Changing a minibinder against bacterial NADH-quinone oxidoreductase

A tryptophan on a helix marks this site on bacterial NADH-quinone oxidoreductase, sharing the surface with methionine, leucines and several charged residues. The binder is an 87-residue helical minibinder. All structures here are computed, and every verdict on binding comes from a prediction of the interface rather than a measurement.

Target sequence: MGLSEPLARVAAEARARFGGALLAVETDRGELTLRVGSRDLLALLAWARGAGFPMLTDISGVDGLGLGWQPRFRVSYHLLSLEQGQRLRVQADTAEDAAGPSLPTVTGLWPLADWNEREVWDLMGIRFTEHPDLRRILLHEDYALGHPLRKDVPTRGIHDDNR

Starting binder: SLSPEAQAILERIRVAAFRYIDEGDEAALEEIRRGYEEYLRRFGDEHELARELFNHLRFIKPAVEQPAAYAELREALRLLFAHLARQ

Folding the sequences together gives this model.
């Protein structure tokens, strides 16, 4: 399945704007994925938000241990354009340091990310630097719905995002 | 797109969600939960926009209060329900 005209334009614009910072530009079943390293994540997301994808619908961690990934972890950011009926995925390779895998917080772009980043921290141990208050969230019994796919967080790199 | 039956369940969930958000009606949380369970039982999780709605709904009673995050949640839910109603 090829990209829609709006997504093809987004891919072309991303390549022109971010060039070598893009680690991959992938198409799968009409979904566009833009992959970057941790240093370029905020710039890419800020651009994507202004390029017609203002709604962040999910943040999920992926453990690539079973796939031999270097770095081991990635985080997927799922963006939606309701106006165009299009979705865009941004995937970030984590930075590695002595404290473990990390990425910069995106709460400056989407305050709602506050809660989602806490989920990723709880499940995967991925830190979000400069997060205003990174506390555990997943063990709290007050969820109205519960998260039906919590146990699907991959430890072997089998990706099964909750959608 | 969505059947009239799916739309009816989503509308019940929408009404309950905004009773909780706007009026603090704690009983609405149970109505949301039952509606979600009924929706999944009858229709599964294949509709992409409905999945995105349910992802947001998991934060309707967050363990940690963040007013700016909650305002964004409220607006996202309003938009998602409106678009689903047109499906």
């Amino acid at each position: 399945m090829g990209l829609s005209e709006p997504l093809a334009r987004v891919a072309a614009e991303a390549r022109a704007r971010f060039g070598g910072a893009l680690l991959a530009v992938e198409t799968d079943r009409g979904e566009l994925t833009l992959r970057v390293g941790s240093r370029d994540l905020l710039a890419l997301l800020a651009w994507a938000r202004g390029a017609g994808f203002p709604m962040l619908t999910d943040i999920s961690g992926v453990d690539g241990l079973g796939l031999g990934w270097q770095p081991r972890f990635r985080v997927s950011y799922h963006l939606l354009s309701l106006e165009q009926g299009q979705r865009l995925r941004v995937q970030a390779d984590t930075a590695e340091d002595a404290a473990g895998p990390s990425l910069p917080t995106v709460t400056g772009l989407w305050p709602l990310a506050d809660w989602n980043e806490r989920e990723v921290w709880d499940l995967m141990g991925i830190r979000f630097t400069e997060h205003p208050d990174l506390r555990r969230i997943l063990l709290h019994e007050d969820y109205a719905l519960g998260h039906p796919l919590r146990k699907d967080v991959p430890t072997r790199g089998i990706h099964d995002d909750n959608r | 797109s969505l059947s009239p039956e799916a739309q009816a369940i989503l509308e019940r969930i929408r009404v309950a969600a905004f009773r909780y958000i706007d009026e603090g009606d704690e009983a609405a949380l149970e109505e949301i939960r039952r509606g979600y369970e009924e929706y999944l039982r009858r229709f599964g999780d294949e509709h992409e926009l409905a999945r995105e709605l349910f992802n947001h709904l998991r934060f309707i009673k967050p363990a940690v209060e963040q007013p700016a995050a909650y305002a964004e949640l409220r607006e996202a839910l309003r938009l998602l329900f409106a678009h689903l109603a047109r499906q």

Binder helices 3 and 4 face that tryptophan, target W115, along with target M55, L82 and L112. Each variant is made from the best design so far, the incumbent, and compared with it. Changes always refer to binder residues.

1. Q: K61 on helix 3 grazes target D142, while L79 on helix 4 rests against target M55 and L82. What does K61L/L79N do? A: Predicted affinity falls sharply, and the starting design stays. The variant has no reliably modelled pose. Putting a polar amide against a hydrophobic patch may be costly, but its effect cannot be separated from that of K61L.

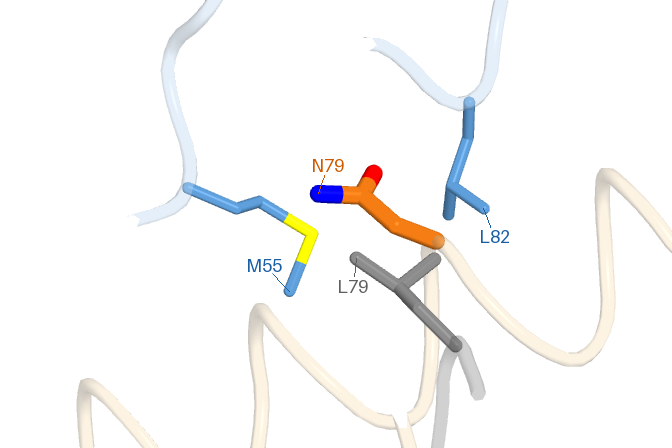
L79N beside target M55 and L82, with the old side chain gray, the new one orange and target residues blue. Dashes in these pictures mark polar contacts in a single prediction; the text goes by what most predictions agree on, which may be fewer bonds.

2. Q: On helix 3, L57 has no consistent target contact and F59 lies against target W115, N116 and E119. How does L57F/F59M fare? A: Predicted affinity is about the same, so the pair is not kept. F57 finds no stable partner, M59 meets target L112 and N116, and binder E52 and N55 gain polar contacts. Methionine may be an adequate hydrophobic substitute, though those gains could mask a cost.

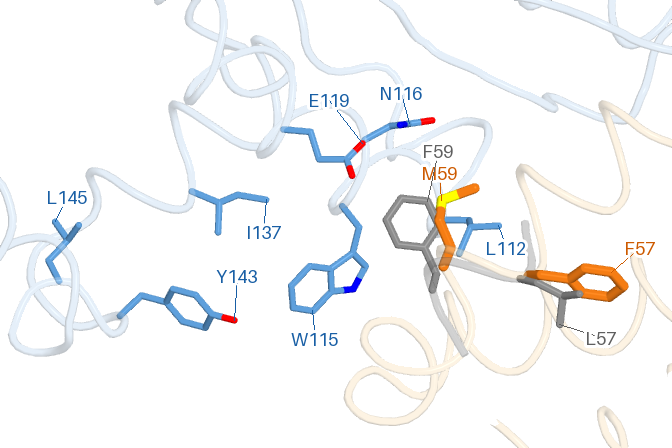
L57F/F59M among target residues including L112, W115, N116 and Y143.

3. Q: L40 on helix 2 makes no lasting contact with the target. What follows from L40E? A: The change is predicted to improve binding, and this variant becomes the incumbent. E40 has no regular partner either. Elsewhere, binder E52 forms a salt bridge with target R87, binder N55 hydrogen-bonds to the backbone of target T57, and binder L49 reaches target L80. The benefit seems indirect, as contacts at position 40 do not explain it.

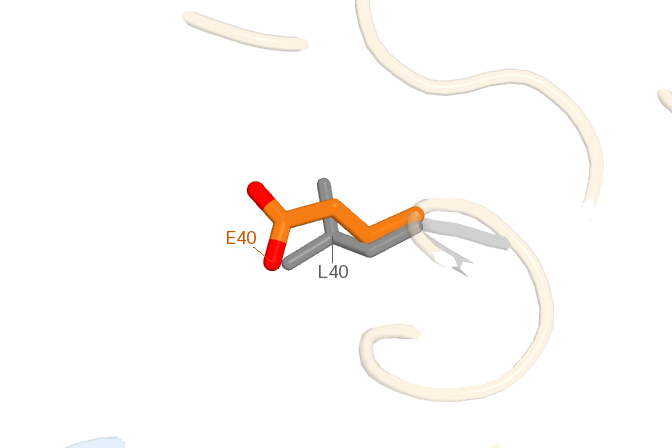
L40E, with the old binder laid onto the new pose and no target residue near enough to draw.

4. Q: R58 on helix 3 forms salt bridges with target D58 and E119 and touches target L149. What happens with R58W? A: Predicted affinity decreases, and arginine stays. The tryptophan only brushes E119, and both bridges disappear. A neutral ring probably cannot replace a positive charge facing two carboxylates.

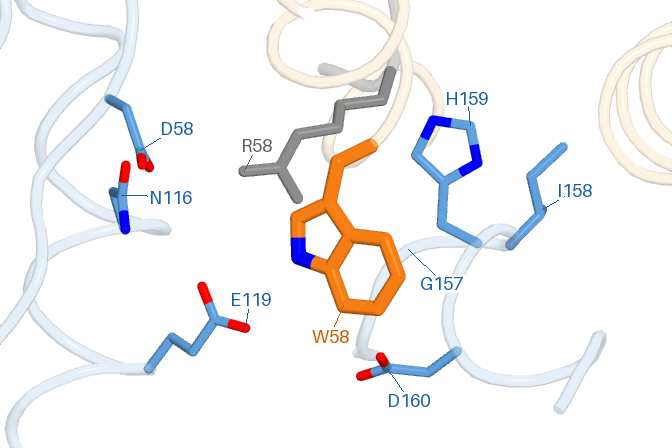
R58W with nearby target residues including D58, N116 and E119.

5. Q: I60 on helix 3 lacks a regular target partner. E72 on helix 4 lies against target W110 and L112 and hydrogen-bonds to the L112 backbone. What comes of I60Y/E72V? A: The pair is expected to reduce affinity greatly and is dropped. No dependable pose emerges. Valine's side chain cannot make the hydrogen bond, a plausible cause, although the larger tyrosine could also disturb the binder.

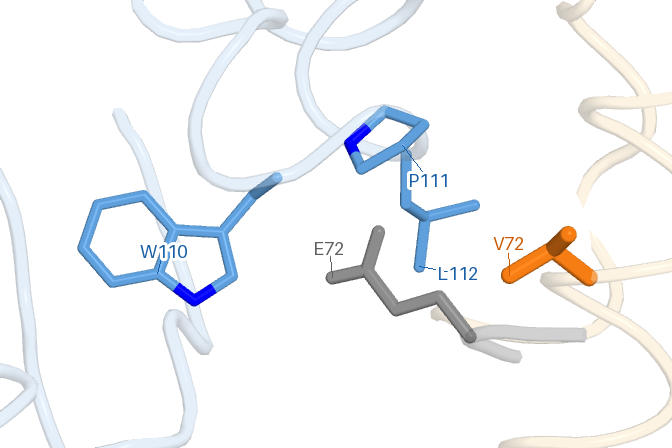
E72V beside target W110, P111 and L112.

6. Q: On helix 3, N55 hydrogen-bonds to the backbone of target T57, and F59 contacts target W115 and N116. How does N55G/F59N compare? A: There is a large decrease in predicted affinity, and the incumbent stands. G55 has no stable contact, N59 retains only W115, and the binder shifts, breaking the bridge from its R58 to target D58. Glycine may weaken the helix while asparagine removes hydrophobic surface; either could be responsible.

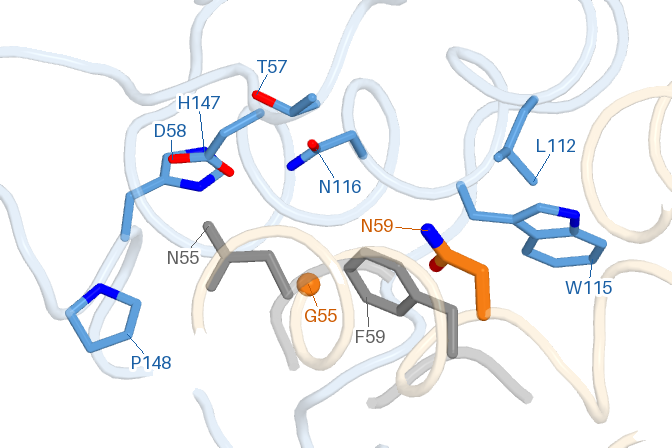
N55G/F59N with target residues including T57, D58, W115 and N116.

7. Q: On helix 4, E72 engages target W110 and L112, and L79 touches target M55. What is the effect of E72D/L79F? A: It is predicted to impair binding severely, so neither change is kept. The binder cannot be placed with confidence. Aspartate preserves the charge but may be too short to reach the L112 backbone, or phenylalanine may crowd M55.

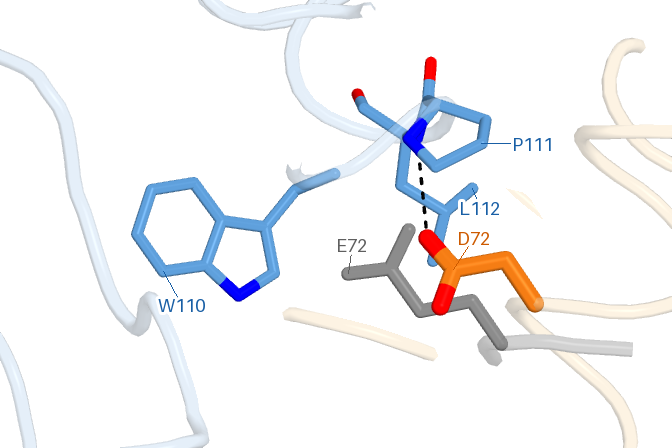
E72D next to target W110, P111 and L112.

8. Q: Y36 on helix 2 has no persistent target contact, and P62 on helix 3 sits against target W115. What about Y36H/P62E? A: Predicted affinity is essentially level, leaving the incumbent in place. H36 gains no partner and E62 still meets W115, though the pose moves and binder R58 loses its bridge to target D58. Glutamate's methylene groups may stand in for proline against the ring.

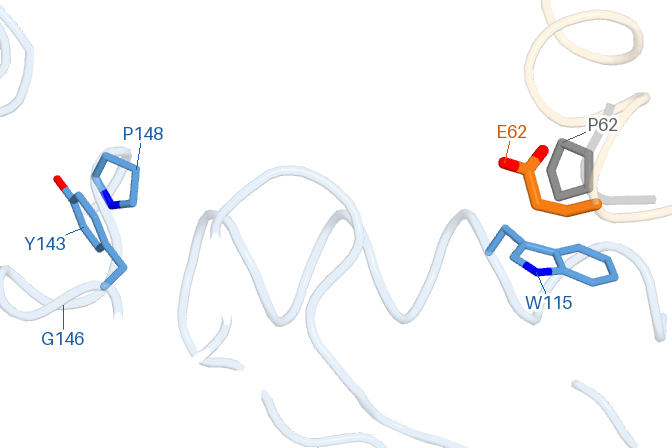
P62E with target W115, Y143, G146 and P148.

9. Q: R58 on helix 3 pairs with target D58 and E119 and leans on target L149. What does R58L bring? A: Predicted affinity falls, and the change is discarded. Leucine finds no lasting contact, the pose shifts, and binder N55 loses its hydrogen bond to the target backbone. Together with R58W, this suggests that the position needs arginine's charge and reach more than hydrophobic bulk.

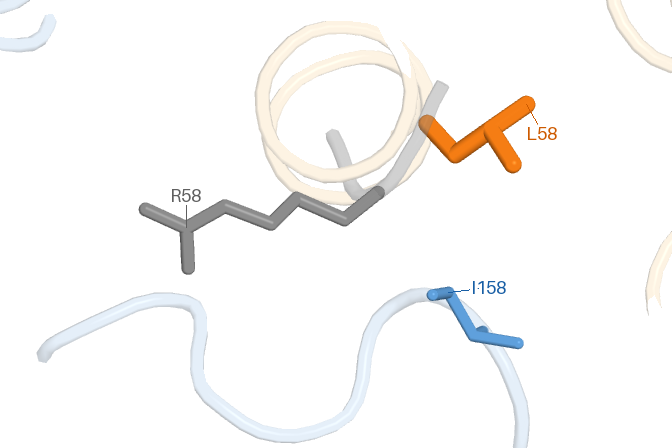
R58L near target I158, with the old binder laid onto the new pose.

10. Q: E72 on helix 4 touches target W110 and L112 and bonds to the latter's backbone. How does E72N fare alone? A: Predicted affinity decreases steeply, so glutamate remains. N72 keeps the backbone hydrogen bond and contacts target P111 and L112, but loses W110. The binder also shifts, parting its R58 from target D58. A hydrogen bond alone thus seems insufficient; glutamate's length or charge may hold the helix in position.

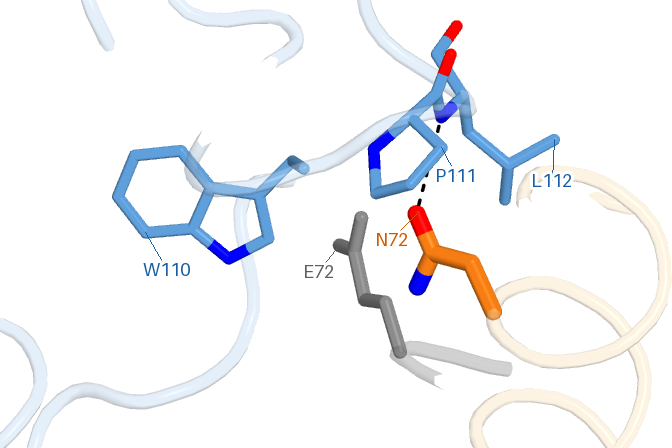
E72N alongside target W110, P111 and L112.

11. Q: On helix 4, E72 meets target W110 and L112, while binder L80 rests on target M55 and L82. Where does E72A/L80I lead? A: The variant is expected to reduce affinity substantially and is set aside. A72 touches target P111 and L112 without the hydrogen bond, I80 retains only M55, and binder R58 comes close to the like-charged target R150. Losing glutamate is a likely cause given E72N, although isoleucine may contribute.

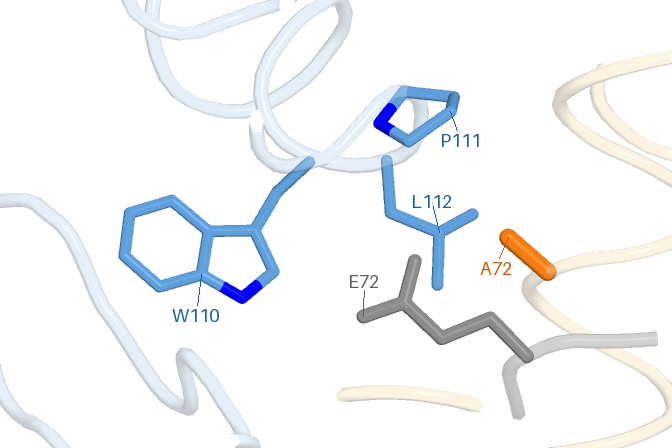
E72A with target W110, P111 and L112.

12. Q: Binder L80 on helix 4 contacts target M55 and L82. What does L80F do? A: Predicted affinity hardly moves, and leucine is retained. The ring keeps both partners and adds the target's own L80, while binder A76 loses touch with target M55. The patch appears to accommodate a larger hydrophobic group without rewarding it.

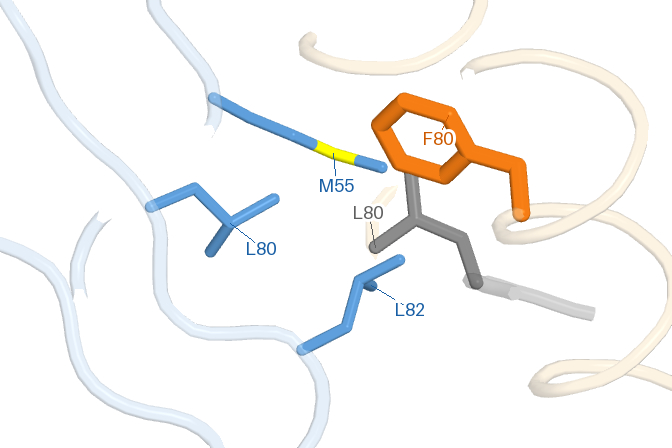
Binder L80F beside target M55, L80 and L82.

13. Q: On helix 3, E48 forms a salt bridge with target R87, and H56 lies against target M55 and T57. What results from E48R/H56F? A: Predicted affinity rises, and both changes join L40E in the incumbent. R48 bridges to target E31 and lies against R87 despite their like charges. F56 keeps histidine's partners and adds target L112, plausibly because a nonpolar ring suits the space between methionine and leucine. Neither change can be credited separately.

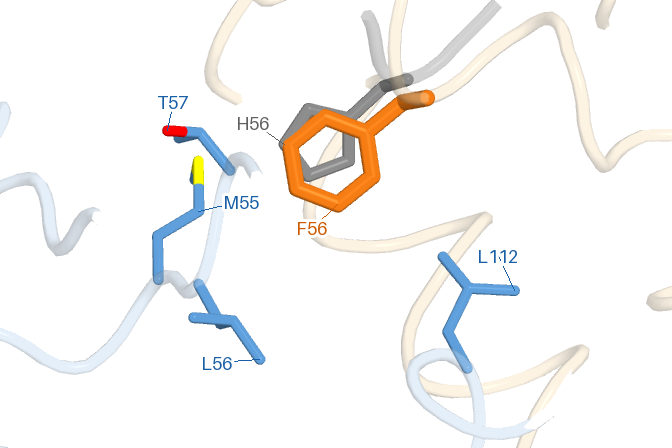
H56F among target M55, L56, T57 and L112.

14. Q: L57 on helix 3 now makes glancing contact with target L149. How does L57Y turn out? A: This change is predicted to impair binding strongly and is not adopted. Y57 reaches target L145, but the pose shifts, separating binder L49 from target L82 and binder A69 from target W115. The new contact may come at the expense of the overall fit. Phenylalanine is tolerated here in variant 2, so the hydroxyl or the different surrounding sequence may matter more than ring size.

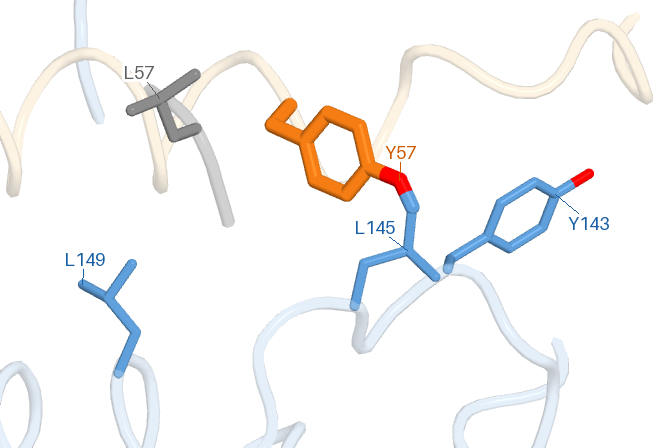
L57Y with target Y143, L145 and L149.

15. Q: R48 on helix 3 pairs with target E31 and lies along target R87. What is the outcome of R48I? A: It is expected to reduce affinity, so R48 stays. Isoleucine still touches R87 and removes the close approach of like charges, but gives up the E31 bridge. That bridge probably outweighs the repulsion.

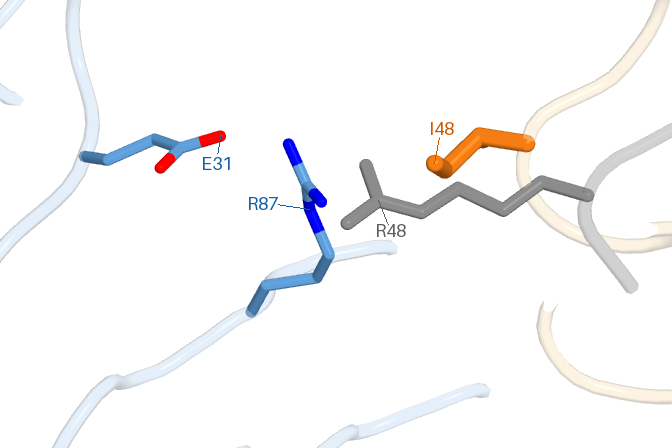
R48I beside target E31 and R87.

16. Q: L49 on helix 3 rests against target L82. How does L49I compare? A: Predicted affinity decreases, and the incumbent is unchanged. I49 touches both target L80 and L82, while binder D45 gains a salt bridge to target K151 and binder E52 a hydrogen bond to target T57. These added contacts do not explain the result. Isoleucine's branching near the backbone may suit the helix less well.

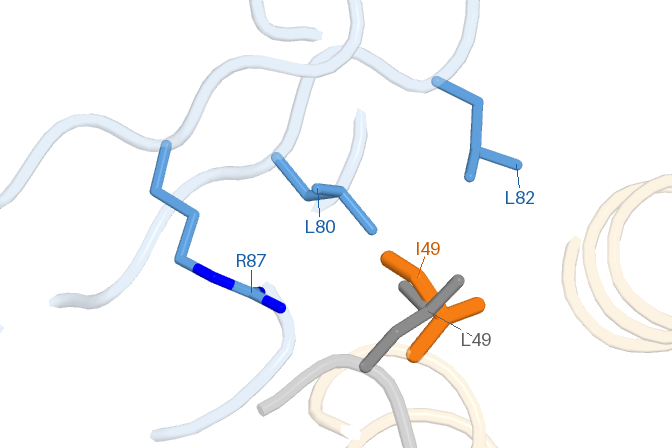
L49I with target L80, L82 and R87.

The best design overall is variant 13, carrying L40E/E48R/H56F. Its predicted affinity is far above that of the starting binder, and its interface is modelled with confidence.

Final binder: SLSPEAQAILERIRVAAFRYIDEGDEAALEEIRRGYEEYERRFGDEHRLARELFNFLRFIKPAVEQPAAYAELREALRLLFAHLARQ

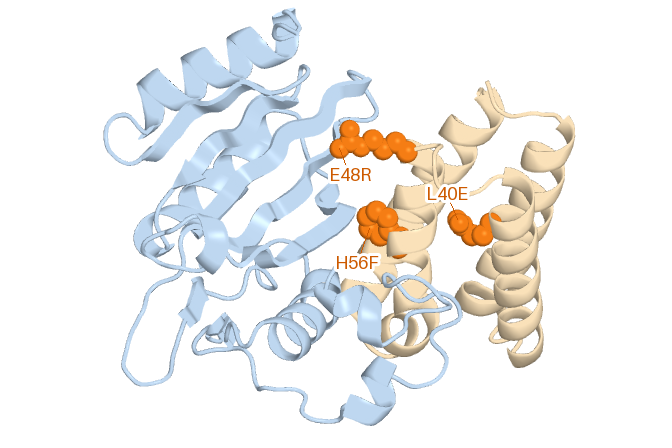
The final complex, with the target pale blue, the binder pale orange and side chains that differ from the start as orange spheres.

What, then, does this target want from a binder? The predictions favor a hydrophobic face on helices 3 and 4, supported by long charged side chains. Binder F56 spans target M55, T57 and L112, while binder F59, P62, A63 and A69 gather around target W115. A sizeable nonpolar residue appears to suit position 59. Binder L49, L79 and L80 cover the target's M55 and L82 patch, with leucine preferred to isoleucine at 49 and either leucine or phenylalanine acceptable at 80.

Among charged positions, the predictions favor glutamate at 72 against target W110 and the L112 backbone, arginine at 58 facing target E119, and arginine at 48 reaching target E31. Glutamate at 40 is also favored, without a direct contact. They argue against hydrophobic replacements for either arginine, shorter side chains at 72 and tyrosine at 57. On the weaker evidence of paired changes, they also discourage asparagine at 59 or 79 and glycine at 55.